Engineer: The target is a DUF4170 domain-containing protein from Acetobacteraceae, and the binder is a nanobody of 120 residues.
Target sequence: MNDPLASREIWVVWGGIFRDTSFTDLEAGTEELHGPFHSLADAEKVWLERMRRMVDIASHRLFVLRAVPAAGNTP
Starting nanobody sequence: QVQLVESGGGLVQAGGSLRLSCAASGSFLDFILMGWYRQAPGKQREVVATSTSTGITEYADSVKGRFTISRDNDKNTVDLQMNNLKPEDTADYYCRAESMGIEAPELDYWGQGTQVTVSS

Structure prediction before any mutation:
Amino acid sequence: MNDPLASREIWVVWGGIFRDTSFTDLEAGTEELHGPFHSLADAEKVWLERMRRMVDIASHRLFVLRAVPAAGNTP
Amino acid sequence: QVQLVESGGGLVQAGGSLRLSCAASGSFLDFILMGWYRQAPGKQREVVATSTSTGITEYADSVKGRFTISRDNDKNTVDLQMNNLKPEDTADYYCRAESMGIEAPELDYWGQGTQVTVSS
């Protein structure tokens, strides 16, 4: 059985309402972040629920992202 | 630069079965969602079935119990098994894929479609 903390996977669901359907410019004050999740399946459940709740807003979009080190040298 | 290629459409008698297949090729093949949509003449495109990468599925009410979506992440394919077909299932069927992350050059991809005709 896999302990989520033992897996070292960190996932987030991030996005919001964008200026248009190119999904490049996020509207201020609409950003949402969900997580952390320690499995893709848990992140997907939240992603799906939120996307279906917001389905009537065409410029709403969420992404499922795996966290990686932001910078630095690898050993 | 993803390509989605559908296959398996055709003419079938009511009560029959067809299996549609969609294969993705290219770069950035991490899809949070793959699925099938359809559009009959004179009607709006509608969702038929979708599957997330971990296998969470959703079906239109009109196909529940008759259609089964399955997804193979190793082959980057999504299939739609269509049983007990009815004339109202006649439509162009389109594969769709939605990118998981933000690095893909496009966020949504569509295939060119495959025609399914169900005769009475």
Where does the nanobody sit, and how far can the effects be trusted?

Analyst: It covers a helix and the neighbouring strands of the target. The helix offers Leu40, Ala41, Glu44, Lys45, Trp47, Leu48 and Arg52; the strands offer Trp11, Trp14, Arg61, Phe63, Val64 and Leu65; Phe23 adds a loop. In the starting model, binder CDR1 places Ile32 and Leu33 on the helix. CDR2 surrounds target Glu44 with hydrogen bonds from Thr52, Ser53 and Thr54, while Ile56 and Glu58 reach further along the helix. CDR3 covers the strands with Met100, Ile102 and Leu107, and Asp108 forms a salt bridge with target Arg61. Residue numbers simply count along each chain as shown, not by an antibody scheme. The structures are computed, and so is each effect I report, which rests on how a structure prediction model scores the interface; nothing here has been measured.

Engineer: Start with CDR1, at binder Ile32. I'd like to know whether I32P improves the affinity of this binder for the target.

Analyst: No, predicted affinity drops, and by a large margin. Ile32 sits against target Glu44, Trp47 and Val64, bridging helix and strand. With proline there, the model settles on no reliable placement, so there are no new contacts to compare. Proline's rigid ring restricts the backbone, which may disturb the loop. The starting design remains the running best.

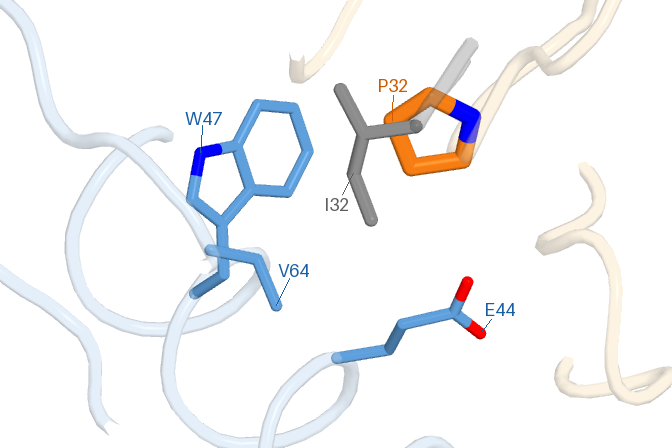
I32P in close-up, with the old side chain gray, the new one orange and target residues Glu44, Trp47 and Val64 blue. Throughout, dashed lines are the polar contacts of just the one model drawn; the text follows the consensus of the predictions, so the two can differ.

Engineer: Now CDR2. Binder Thr54 becomes lysine. Give a verdict on T54K: tighter, looser, or same binding?

Analyst: Looser, by a wide predicted margin. Thr54 rests against target Leu40, Ala41 and Glu44, and hydrogen-bonds to Glu44 through both its backbone and its side chain. The lysine mutant has no dependable pose, so its contacts can't be read. Lysine's opposite charge might seem welcome beside Glu44, but its much greater length probably doesn't suit a spot filled by a small threonine. The substitution is not kept.

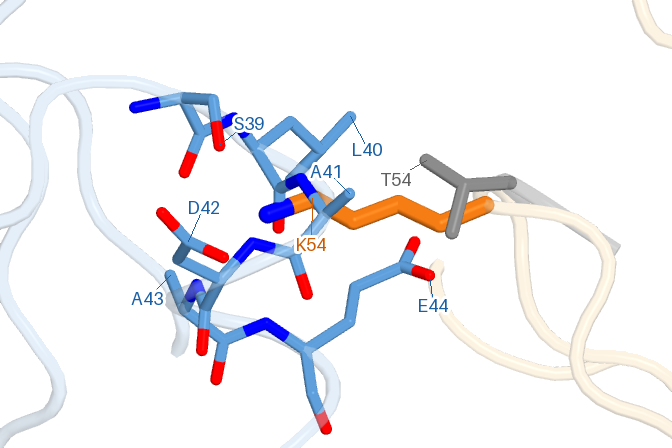
T54K laid onto the earlier design's pose, with target residues Leu40, Ala41 and Glu44 among those drawn.

Engineer: In CDR3, L107I swaps one aliphatic side chain for its isomer. Does it make this binder a better binder?

Analyst: No, it's predicted to be no different. Leu107 touches target Phe23, Arg61 and Phe63, and its backbone hydrogen-bonds to Arg61. Isoleucine keeps all three side-chain contacts, though that hydrogen bond is no longer seen. Equal size and similar greasiness probably explain the near tie. With nothing gained, the running best is still the starting design.

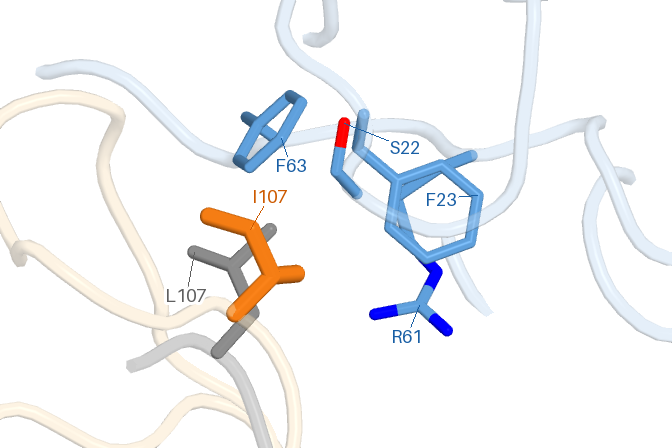
L107I in close-up, with target residues Phe23, Arg61 and Phe63 drawn.

Engineer: Binder Glu58 lies at the edge of CDR2. Would E58L improve the affinity of this binder for the target?

Analyst: No, predicted affinity drops. Glu58 lies along target Leu48 and Arg52 and forms a salt bridge with Arg52. Leucine still touches both residues but cannot pair with the arginine's charge, and neighbouring Ile56 loses its contact with Leu48. The missing salt bridge is the likeliest cause. Glu58 stays.

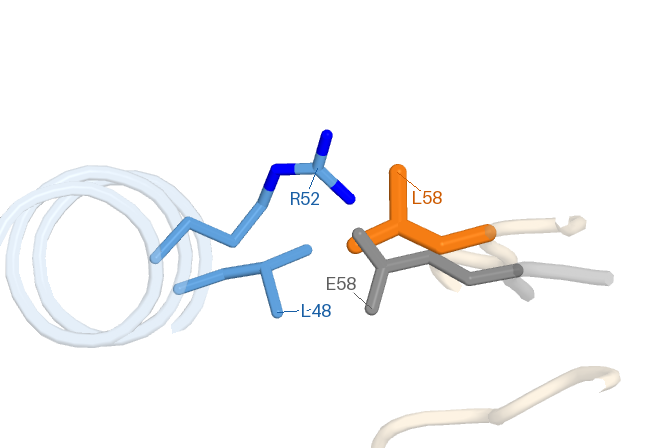
E58L in close-up, with target residues Leu48 and Arg52 drawn.

Engineer: Next is binder Ile56, also in CDR2, with its side chain removed altogether. What is the verdict on I56G: tighter, looser, or same binding?

Analyst: Looser, and the predicted loss is large. Ile56 lies against target Lys45 and Leu48. The glycine mutant has no pose the model is sure of. Glycine offers no side chain to cover those residues and leaves the loop more flexible, and either could contribute. The running best is unchanged.

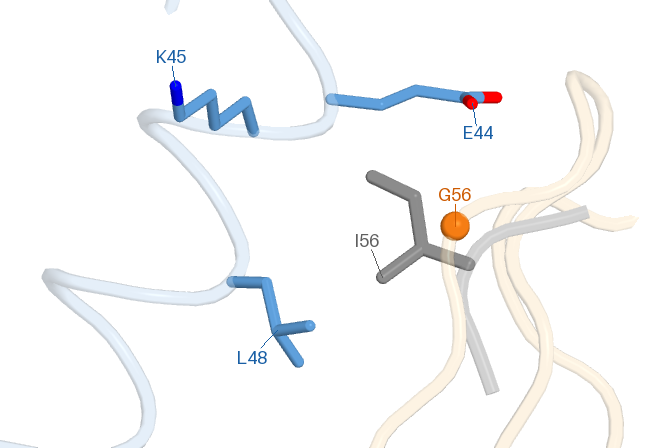
I56G in close-up, with target residues Glu44, Lys45 and Leu48 drawn.

Engineer: Then go the other way in size at the same position. Does I56W make this binder a better binder?

Analyst: No, a worse one, by prediction. Tryptophan still meets target Leu48 but gives up Lys45. It is far bulkier than isoleucine, and the extra surface brings no new contact, so the spot may simply not have room to use it. Ile56 is retained.

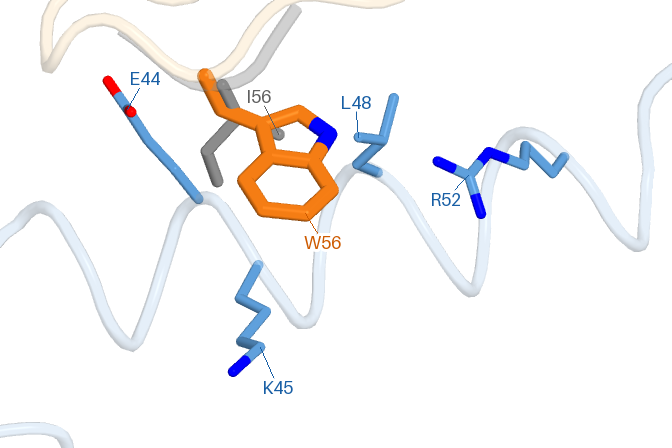
I56W in close-up, with target residues Lys45, Leu48 and Arg52 among those drawn.

Engineer: Tyrosine is aromatic too, but smaller and with a hydroxyl. Does I56Y improve the affinity of this binder for the target?

Analyst: No, predicted affinity drops sharply. As with tryptophan, the contact with target Leu48 survives and the one with Lys45 goes. Elsewhere, binder Glu58 loses its touch on Leu48, and the backbone of Leu107 loses its hydrogen bond to Arg61. A flat aromatic ring seems a poor stand-in for isoleucine here, though the contacts don't say why tyrosine fares worse than tryptophan. The running best is still the starting design.

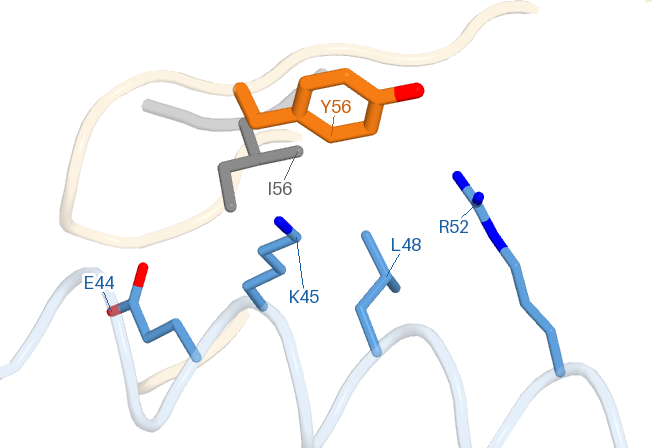
I56Y in close-up, with target residues Lys45, Leu48 and Arg52 among those drawn.

Engineer: Back to binder Leu107 in CDR3, this time with an aromatic ring. Give a verdict on L107F: tighter, looser, or same binding?

Analyst: Tighter, by prediction. Phenylalanine keeps the contacts with target Phe23 and Phe63 and the backbone hydrogen bond to Arg61, while its side chain no longer touches Arg61. Binder Ile56 also loses its contact with Leu48, so the gain comes without a longer list of contacts. An aromatic ring between two target phenylalanines is a plausible source. L107F is carried forward, and this mutant becomes the running best.

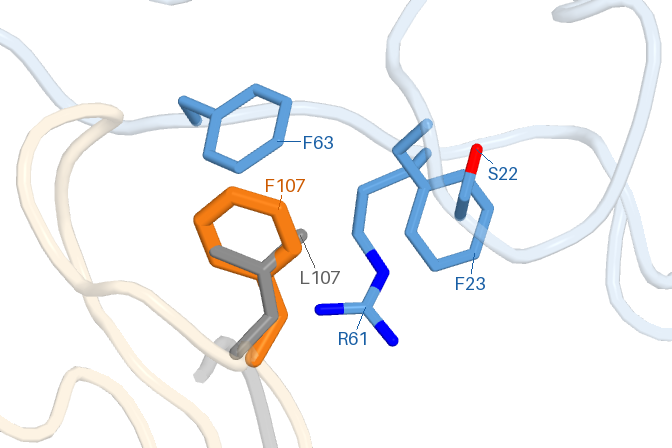
L107F in close-up, with target residues Phe23, Arg61 and Phe63 drawn.

Engineer: With Phe107 in place, consider binder Gly101, near the tip of CDR3. Does G101N make this binder a better binder?

Analyst: No, a worse one, according to the model. Gly101 only grazes target Phe63, Val64 and Leu65. Asparagine finds no lasting contact of its own, and the neighbouring Met100 loses the backbone-to-backbone hydrogen bond it shares with Val64. Adding a side chain where there was none may push the loop away from the strand. Gly101 stays.

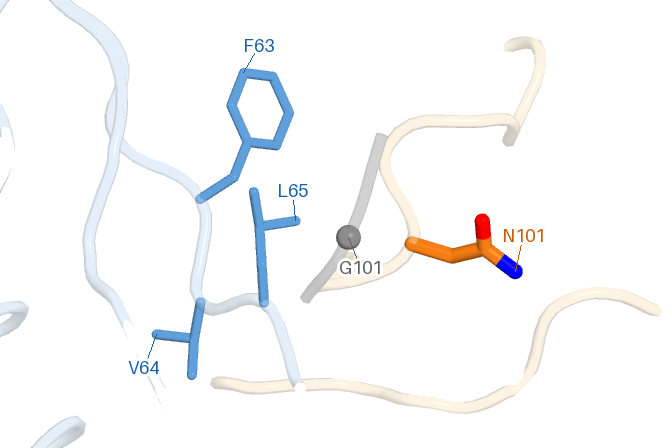
G101N in close-up, with target residues Phe63, Val64 and Leu65 drawn.

Engineer: Binder Ile56 again, now in the running best with Phe107. Would I56P improve the affinity of this binder for the target?

Analyst: No, predicted affinity falls a long way. In this running best, Ile56 lies against target Glu44 and Lys45. Proline leaves only a glancing touch on Glu44. Binder Glu98 gains a salt bridge with Arg61, yet that doesn't rescue the mutant. Proline's smaller, rigid side chain probably covers the helix less well. The substitution is dropped.

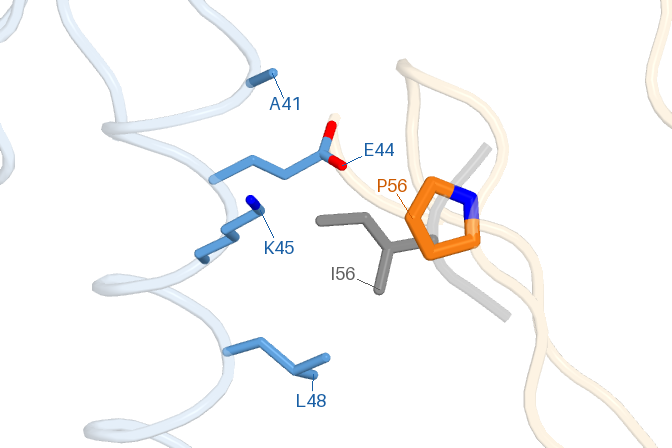
I56P in close-up, with target residues Ala41, Glu44, Lys45 and Leu48 drawn.

Engineer: Binder Met100 is next, in the middle of CDR3. What is the verdict on M100L: tighter, looser, or same binding?

Analyst: Looser, by prediction. Met100 touches target Leu40 and Val64 and shares a backbone-to-backbone hydrogen bond with Val64. Leucine keeps only the side-chain contact with Val64. The backbone of Phe107 also loses its hydrogen bond to Arg61, while that of Ser99 gains one to the same residue. Leucine is just as greasy but shorter, so reach may be what is missing. Met100 stays for now.

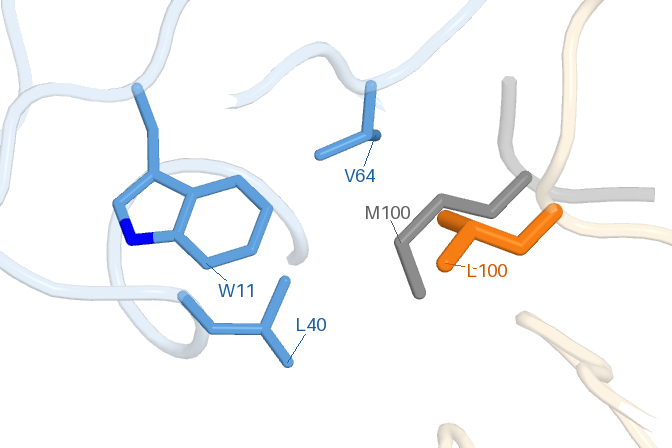
M100L in close-up, with target residues Trp11, Leu40 and Val64 drawn.

Engineer: Binder Ile102 faces the strands from CDR3. Does I102K make this binder a better binder?

Analyst: No, it's predicted to be a worse one. Ile102 sits among target Trp14, Phe63 and Leu65. Lysine holds on to Trp14 and Phe63, loses Leu65, and gains a hydrogen bond from its side chain to the backbone of Phe23. Thr52 and Ile56 pick up contacts with Leu48, and Ser99 a backbone hydrogen bond to Arg61. Even so, the mutant loses ground, perhaps because a charged group is costly in such greasy surroundings.

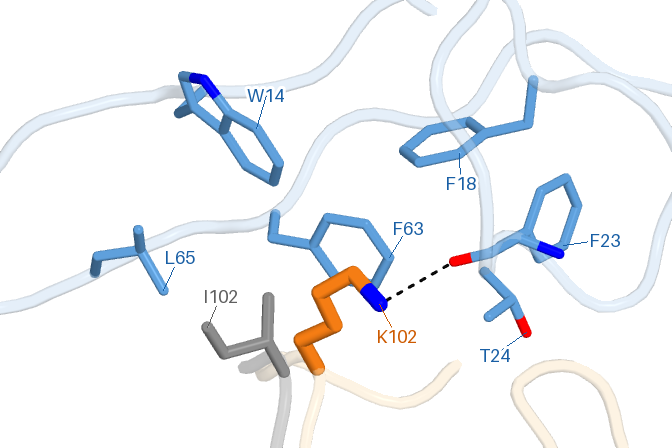
I102K in close-up, with target residues Trp14, Phe23, Phe63 and Leu65 among those drawn.

Engineer: Return to binder Glu58, now with a large aromatic side chain. Would E58W improve the affinity of this binder for the target?

Analyst: No, predicted affinity drops. Tryptophan lies against target Arg52 but cannot form the salt bridge that Glu58 makes with it, and the contact with Leu48 goes too. Thr52 and Ile56 gain contacts with Leu48, without making up the difference. Like leucine at this position, tryptophan lacks the negative charge, which fits both losses. Glu58 is kept.

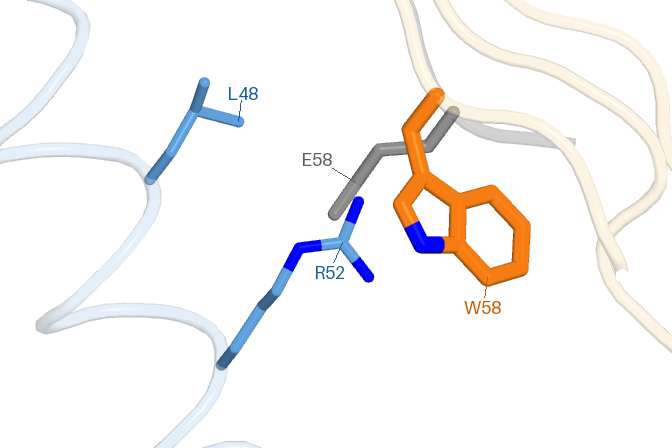
E58W in close-up, with target residues Leu48 and Arg52 drawn.

Engineer: Gly101 once more, with a charged side chain this time. Give a verdict on G101D: tighter, looser, or same binding?

Analyst: Looser, by prediction. The picture matches asparagine: aspartate makes no stable contact with the target, and Met100 loses its backbone pairing with Val64. Since a neutral and a charged side chain do the same thing, the mere presence of a side chain looks a likelier problem than charge. The running best still has Gly101.

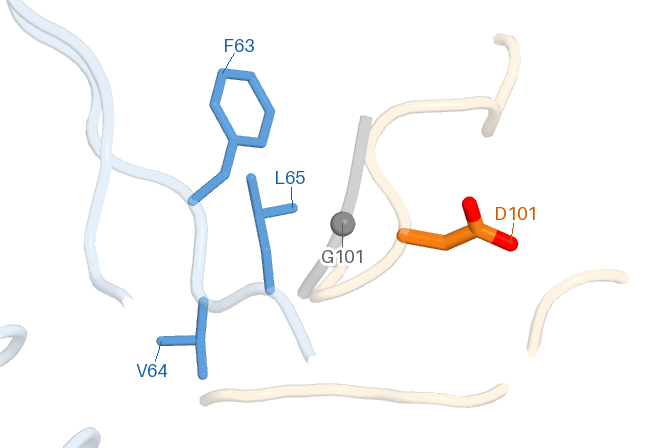
G101D in close-up, with target residues Phe63, Val64 and Leu65 drawn.

Engineer: At binder Met100, try something long and positively charged. Does M100R make this binder a better binder?

Analyst: Yes, it's predicted to. Arginine gives up target Leu40 but lies against Trp11 and Val64. It keeps the backbone-to-backbone hydrogen bond with Val64 and adds one from its side chain to that residue's backbone. A long side chain that can both cover a greasy surface and hydrogen-bond plausibly suits this strand. M100R joins L107F in the new running best.

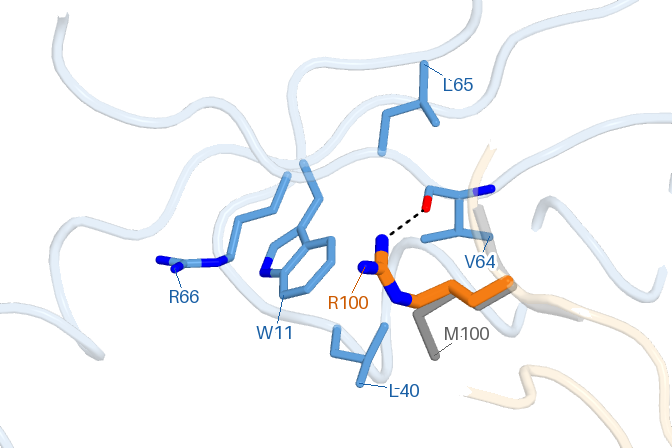
M100R in close-up, with target residues Trp11, Leu40 and Val64 among those drawn.

Engineer: Then test that position with something short and polar. Does R100S improve the affinity of this binder for the target?

Analyst: No, predicted affinity drops by a large margin. Serine keeps the backbone pairing and a contact with target Val64, but loses Trp11 and the side-chain hydrogen bond. Several gains appear elsewhere: Leu33 meets Leu48, Thr50 hydrogen-bonds to Arg52, and Glu98 touches Trp47. They don't compensate. Serine is probably too short to do arginine's work. Arg100 stays.

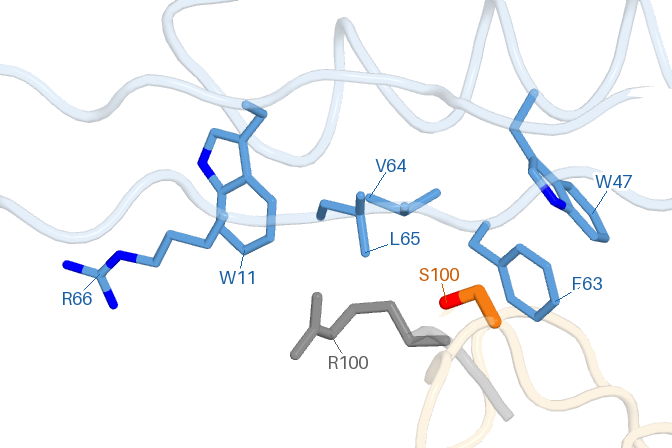
R100S in close-up, with target residues Trp11, Val64 and Leu65 among those drawn.

Engineer: The CDR3 around it has changed, so take binder Ile32 again. What is the verdict on I32P in this running best: tighter, looser, or same binding?

Analyst: Looser, again by a wide predicted margin. Ile32 still bridges target Glu44, Trp47 and Val64, and proline again leaves the model without a trustworthy pose. The same inference holds: a rigid ring probably doesn't suit this loop, and the changes in CDR3 don't relieve that.

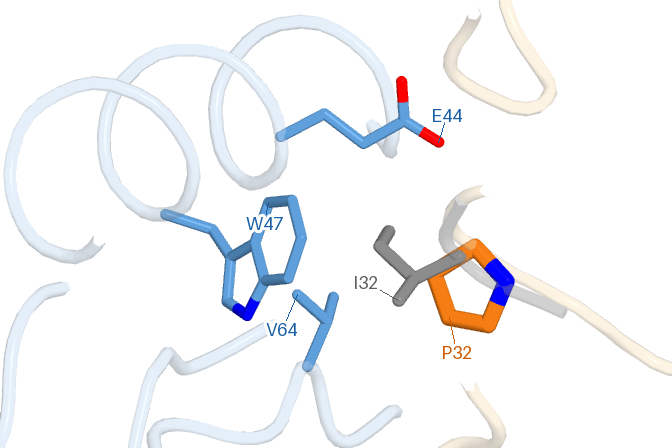
I32P laid onto the earlier design's pose, with target residues Glu44, Trp47 and Val64 drawn.

Engineer: And a larger aromatic there instead of proline: does I32Y make this binder a better binder?

Analyst: No, a much worse one, by prediction. The model finds no convincing placement for this mutant either, so its contacts can't explain the result. Tyrosine is bulkier than isoleucine and carries a polar hydroxyl, and either may be unwelcome in a snug, largely greasy spot. Ile32 stays.

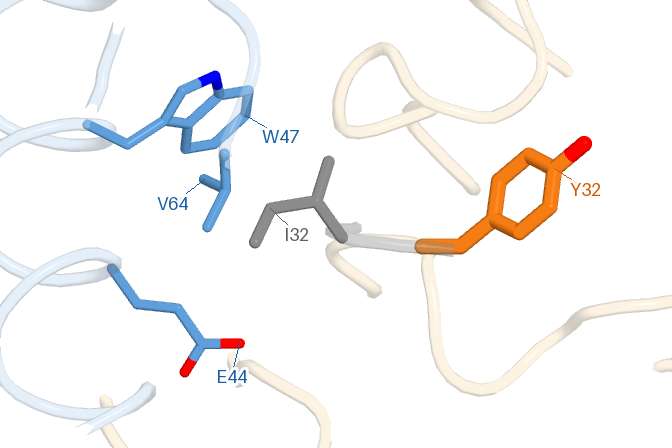
I32Y in close-up, with target residues Glu44, Trp47 and Val64 drawn.

Engineer: Which design comes out best overall?

Analyst: The starting nanobody with L107F/M100R, predicted to bind far better than the start. Its modelled interface is confident, though whether it binds in reality is unknown.
Final nanobody sequence: QVQLVESGGGLVQAGGSLRLSCAASGSFLDFILMGWYRQAPGKQREVVATSTSTGITEYADSVKGRFTISRDNDKNTVDLQMNNLKPEDTADYYCRAESRGIEAPEFDYWGQGTQVTVSS

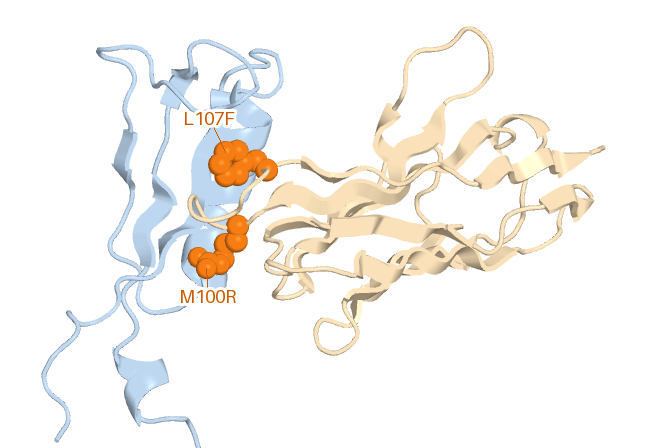
The whole final complex, with the target pale blue, the binder pale orange and the side chains that differ from the start shown as orange spheres.

Engineer: What does this target want from a binder?

Analyst: The predictions favor a compact, greasy side chain at binder position 32, where isoleucine meets Glu44, Trp47 and Val64; proline and tyrosine both fail badly. Position 54 favors a small threonine beside Glu44 over a long lysine. Position 56 favors isoleucine: glycine, proline, tryptophan and tyrosine all lose ground, and none shows a contact with Lys45. Position 58 favors a negative charge to pair with Arg52, since neither leucine nor tryptophan replaces it.

In CDR3, position 100 favors length together with hydrogen bonding: arginine beats methionine, while leucine and serine fall short in their respective backgrounds. Position 101 favors glycine over asparagine or aspartate, though no greasy side chain was tried. Position 102 favors isoleucine over lysine among Trp14, Phe63 and Leu65. Position 107 favors an aromatic ring near Phe23 and Phe63, with leucine and isoleucine about equal behind it. The hydrogen bonds from Thr52 and Ser53 to Glu44, and the salt bridge from Asp108 to Arg61, persist in the final model, but no substitution tests them. Above all, avoid trading a working contact for bulk or charge that finds no partner, and don't count on new contacts elsewhere to repay the loss.